Varying a nanobody against phosphoribosyl-ATP pyrophosphatase

The nanobody covers a mostly helical surface of phosphoribosyl-ATP pyrophosphatase from Pseudomonadota. CDR2 lies against a patch rich in glutamate and aspartate, while CDR3 meets an exposed loop and a neighbouring tyrosine. All structures and outcomes here come from model predictions, not experiments.

Target sequence: MSKNQLTLEELFALIQDKIARKEKNSYSYELAKEGVEKISRKIGEEALEVIIATFINDKKSSKKTRSDLIGEVCDLFYHSLVLLASQKIELSEIFLEFEKRNKKKK

Starting nanobody: QVQLQESGGGLVQPGGSLRLSCAASGFTLDDYNMRWYRQAPGEEREFVAFIKRRSNRTNYADSVKGRFTISRDNGKNTLYLQMNSLKPEDTAVYFCVAQDLLGNLSWGQGTQVTVSS

Numbering runs sequentially along each chain, without an antibody scheme. Substitutions are always in the binder, and each variant is compared with the parent sequence, the best design up to that point.

R53G/L102R replaces a CDR2 arginine that contacts target G71 and D75, and a CDR3 leucine resting on target L6. The variant ranks about the same, so the parent sequence stays. The salt bridge to D75 disappears, while binder R102 touches target L6 and L14 and hydrogen-bonds to K18 through backbone. Loss and gain may cancel.

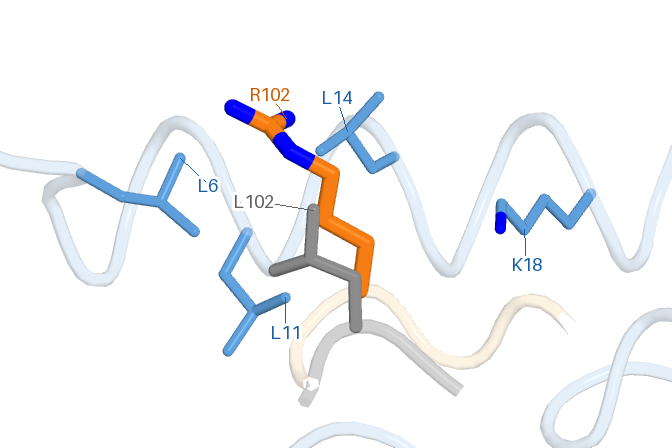
L102R beside target L6, L11, L14 and K18, with the old side chain gray, the new one orange and target residues blue. Throughout, dashed lines are the polar contacts of just the one model drawn; a bond that most other predictions lack is treated as absent in the text.

K52H/R54K alters the lysine that bridges target E46, E72 and D75 and the arginine that contacts target S67 and D68. It ranks worse, and no reliable pose emerges. Histidine, shorter and mostly neutral, is probably a poor partner for clustered carboxylates.

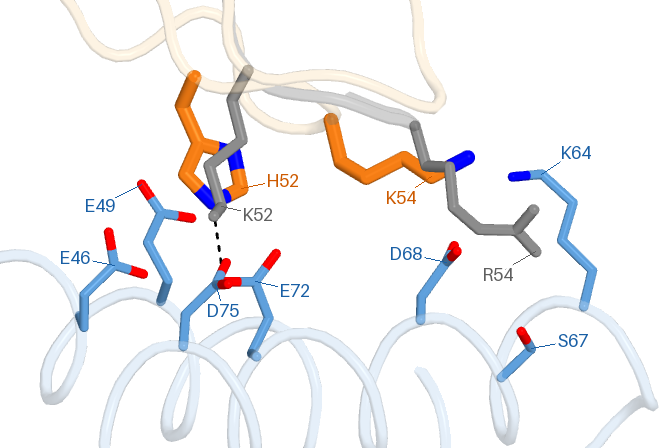
K52H/R54K among target E46, E49, D68, E72 and D75.

S55R/L101T changes two residues with no steady hold on the target. This variant ranks better and becomes the parent sequence. Binder R55 forms a salt bridge with target E49 and lies against I52, while binder T101 makes no lasting contact. The added charge is the likelier cause, though neither substitution is tested alone.

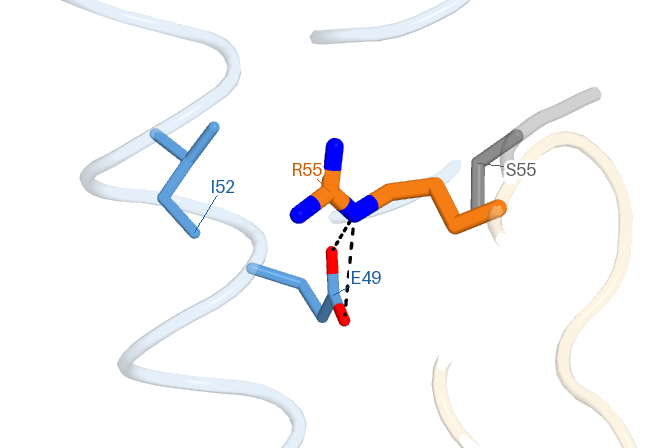
S55R beside target E49 and I52.

R54I/R55K/L105I replaces the arginines paired with target D68 and E49, and a leucine that lies along target N25, S26 and Y27. Binding is predicted to be impaired. The pose is too uncertain to interpret, but isoleucine cannot form the salt bridge to D68.

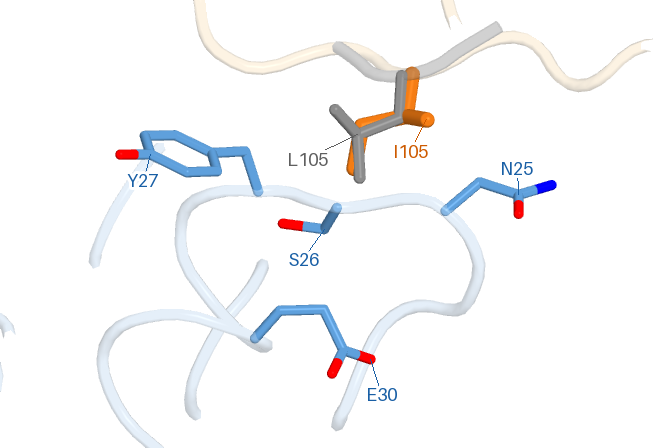
L105I near target N25, S26, Y27 and E30.

In R55Y/R57K/N59S, the outgoing R55 pairs with target E49, R57 with E45, E46 and E49, and N59 hydrogen-bonds to K42 and E45. The result ranks worse. The tyrosine only grazes the target, the lysine misses E46, and the serine has no steady partner, suggesting that a thinner polar network is to blame.

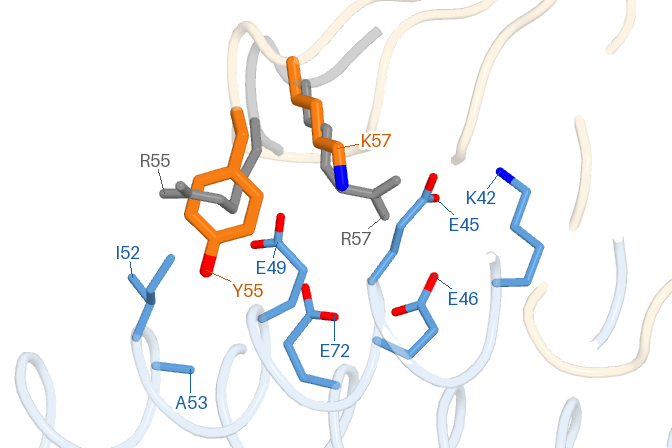
R55Y/R57K near target E45, E46, E49 and I52.

G103F/N104P/L105N rewrites the CDR3 stretch that hydrogen-bonds to target Y27, K18 and N25, respectively. The ranking is essentially unchanged, and the parent sequence is kept. The phenylalanine finds no stable contact, but the proline rests on target N25 and the asparagine preserves the backbone pairing with it. This stretch seems to tolerate some change.

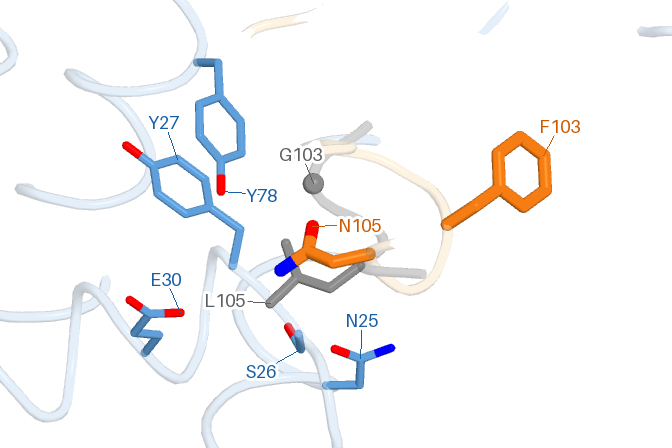
G103F/L105N near target N25, Y27 and Y78.

K52R/L105N exchanges the lysine amid target E46, E72 and D75, and the leucine along the target's N25 loop. The pair is predicted to impair binding. Binder R52 adds a salt bridge to target E49, but binder R57 loses its bridge to E46, and position 105 no longer lies against Y27. These losses may outweigh the gain.

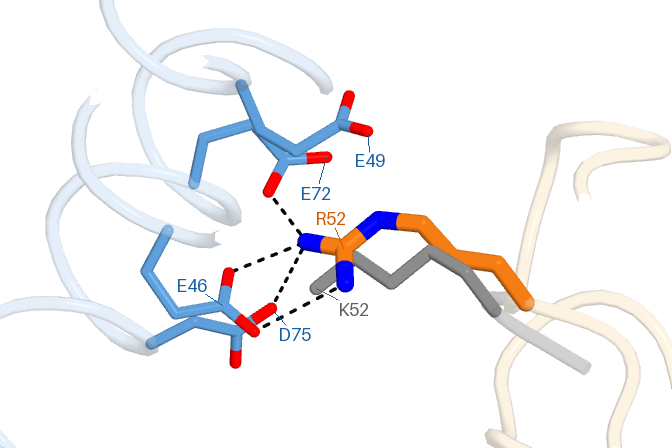
K52R among target E46, E49, E72 and D75.

R55T/G103F removes the arginine on target E49 and I52, and the glycine whose backbone bonds to target Y27. This ranks worse. Although the phenylalanine settles against target Y27, D75 and Y78, the threonine scarcely reaches E49 and binder R57 lets go of E45. The ring apparently does not make up for the lost salt bridges.

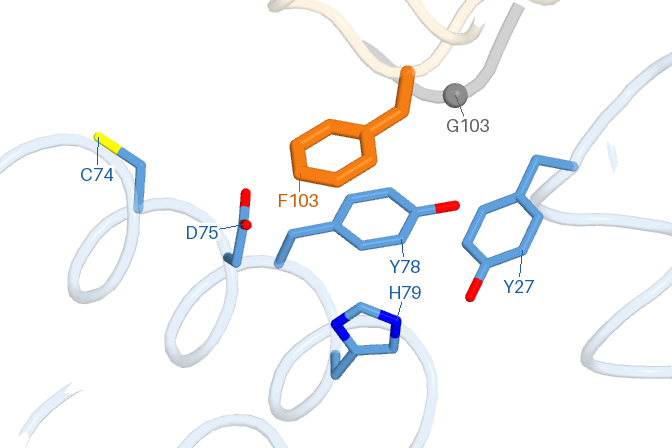
G103F beside target Y27, D75 and Y78.

F50W/R57Y enlarges a residue that brushes target K42 and replaces the arginine bridging target E45, E46 and E49. The variant ranks far worse, with no dependable pose. Lost charge, added bulk or both could be responsible.

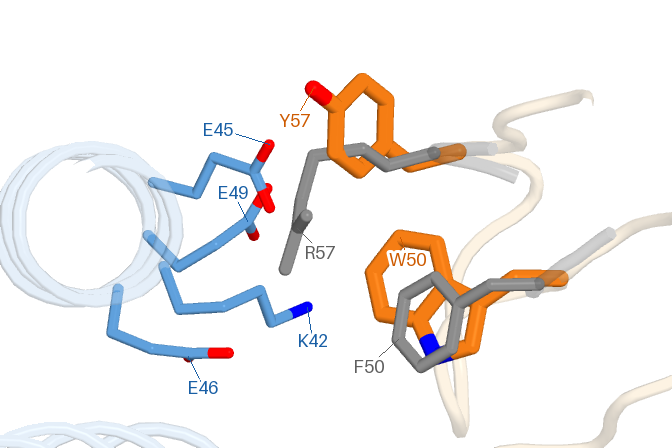
F50W/R57Y near target K42, E45, E46 and E49.

K52R/N104P revisits the lysine in the acidic patch, along with the asparagine bonded to target K18. It is predicted to improve binding and is carried forward. The pose shifts: binder R52 bridges target E46, E49, E72 and D75, binder R35 trades Y27 for E30, and binder T101 meets Y78. The proline makes little contact but may shape the loop. Both substitutions appeared earlier without benefit, so context seems to matter.

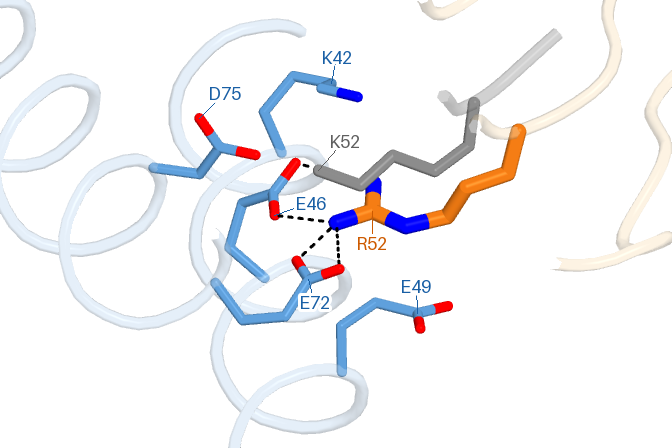
K52R with target K42, E46, E49, E72 and D75.

R54D/L102Y reverses the charge facing target D68 and enlarges a leucine now resting on target L11. It ranks far worse and yields no trustworthy pose. Repulsion between the new aspartate and the acidic helix is a plausible cause, though the tyrosine may contribute.

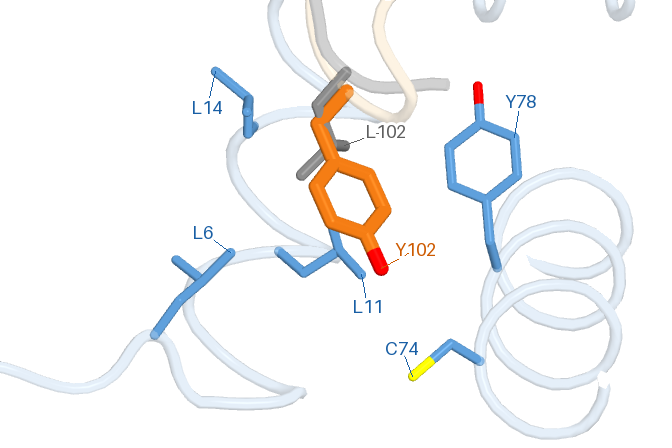
L102Y near target L6, L11, L14 and Y78.

D30R/N33S/L105N changes two CDR1 residues without steady contacts, plus the leucine paired through its backbone with target N25. Ranking far better, it becomes the parent sequence. Binder R30 bridges target D68, and binder R54 now reaches E72 and D75. The serine makes no steady contact, and the asparagine keeps the bonds to N25. Turning a negative charge positive beside the acidic patch is the likeliest explanation, but it is not isolated.

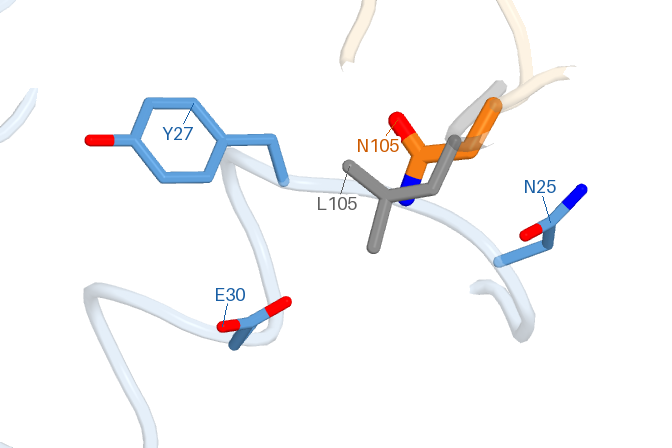
L105N beside target N25, Y27 and E30.

R53F/R57S replaces arginines that bridge target D75 and lie against target E45. The outcome is a far worse rank. The phenylalanine touches D75 without complementing its charge, and the serine loses contact. Removing so much positive charge from CDR2 probably weakens its predicted attraction to the patch.

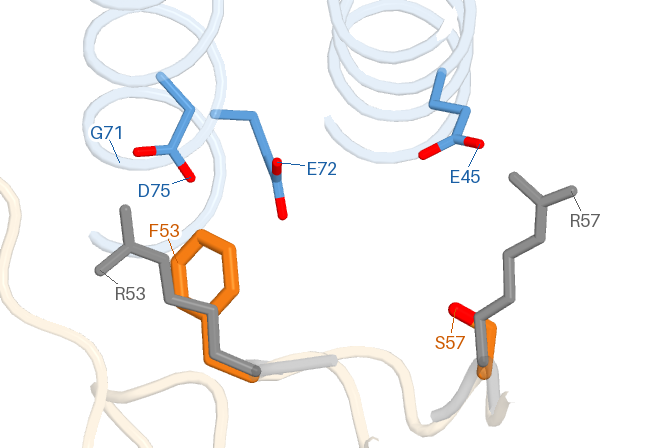
R53F/R57S near target E45, G71, E72 and D75.

R35T/T101N/P104L alters an arginine paired with target E30, a threonine on target Y78 and a proline that skims target N25. It is predicted to impair binding. Binder N101 adds contacts with target Y27 and S28, and binder L104 with E23, but the E30 salt bridge is gone. That loss, or a looser loop without proline, may explain the decline.

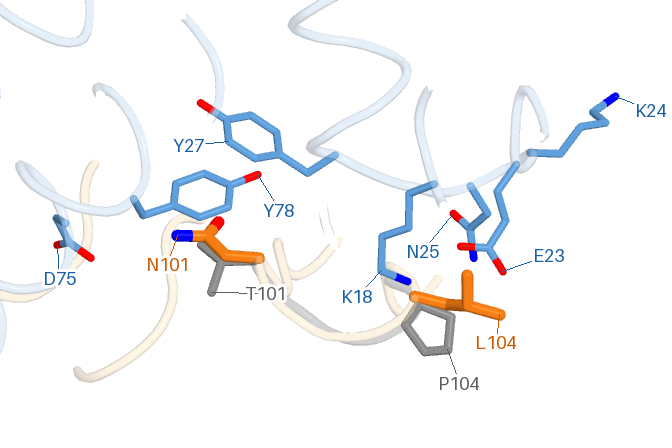
T101N/P104L near target E23, N25, Y27 and Y78.

R53A/R54S/G103Q shortens the arginines that together cover target D68, G71, E72 and D75, and replaces a glycine lightly touching target K18 and N25. This variant ranks far worse. Of the new residues, only the serine holds on, by a hydrogen bond to target E72, and binder R30 also loses D68. Small neutral side chains seem unable to sustain this network.

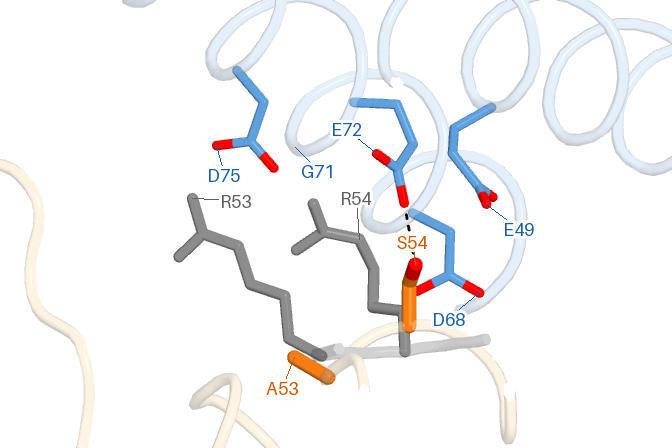
R53A/R54S near target D68, G71, E72 and D75.

R30K/N105W swaps the arginine on target D68 and the asparagine bonded to target N25. It ranks worse. The lysine finds no steady partner despite its charge. The tryptophan spreads over target N25, Y27 and E30, while binder R35 loses its bridge to E30, perhaps through crowding.

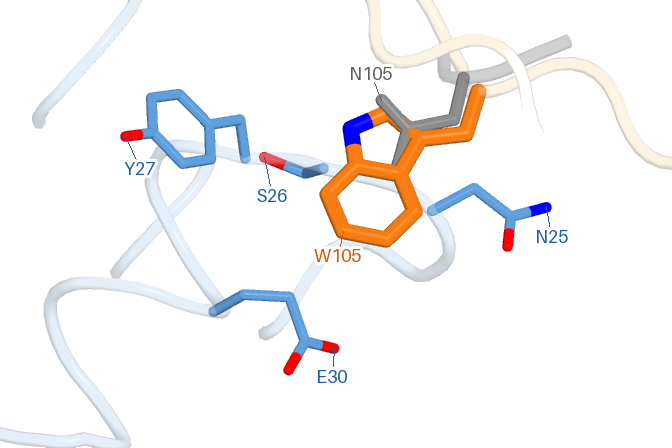
N105W beside target N25, S26, Y27 and E30.

R52Q/R54L/N105V replaces the central arginines on target E46, E49, E72 and D75, and the asparagine on target N25. The combination is predicted to impair binding severely. The pose moves, the glutamine and leucine touch the acids without salt bridges, and the valine loses the backbone pairing. Both ends of the interface appear to suffer.

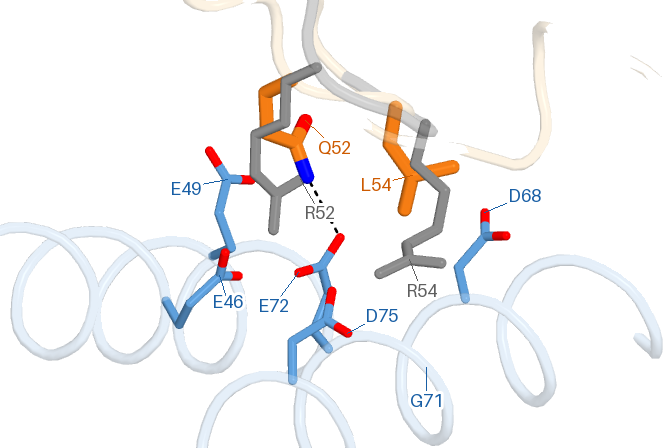
R52Q/R54L among target E46, E49, D68, E72 and D75.

The best design overall carries D30R/N33S/K52R/S55R/L101T/N104P/L105N. It ranks far better than the start, and its interface is predicted with confidence.

Final nanobody: QVQLQESGGGLVQPGGSLRLSCAASGFTLRDYSMRWYRQAPGEEREFVAFIRRRRNRTNYADSVKGRFTISRDNGKNTLYLQMNSLKPEDTAVYFCVAQDTLGPNSWGQGTQVTVSS

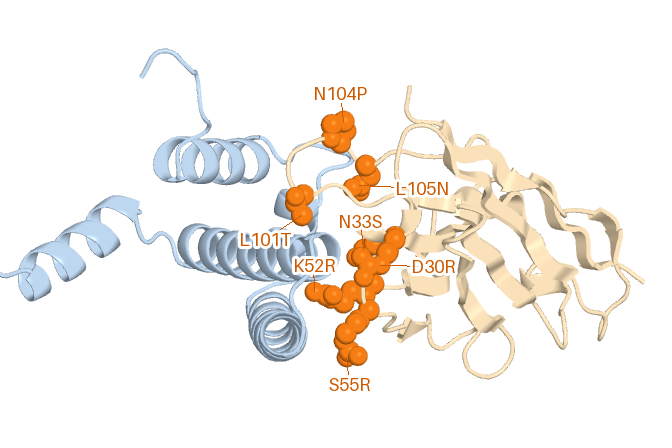
The final complex, with the target pale blue, the binder pale orange and side chains that differ from the start as orange spheres.

Above all, the predictions favor long, positively charged side chains against the target's acidic helices. Binder R52 spans target E46, E49, E72 and D75, flanked by R54 on E72 and D75, R55 on E49 and R30 on D68. Binder R53 and R57 add contacts with D75 and E45, although one variant gave up R53 without a net cost. Arginine probably suits this surface because its broad guanidinium group can engage several carboxylates at once.

At the other end, the predictions favor binder R35 opposite target E30, modest side chains such as Q99, T101 and L102 against target Y27, Y78 and L11, and a residue at binder position 105 that preserves backbone bonding to target N25.

They disfavor neutral or acidic replacements at binder positions 52, 54, 55 and 57, and no variant that trades an interface arginine for lysine ranks better. Extra aromatic bulk in CDR3 brings no evident gain. Because every variant combines substitutions, these patterns are firmer than the verdict on any single residue.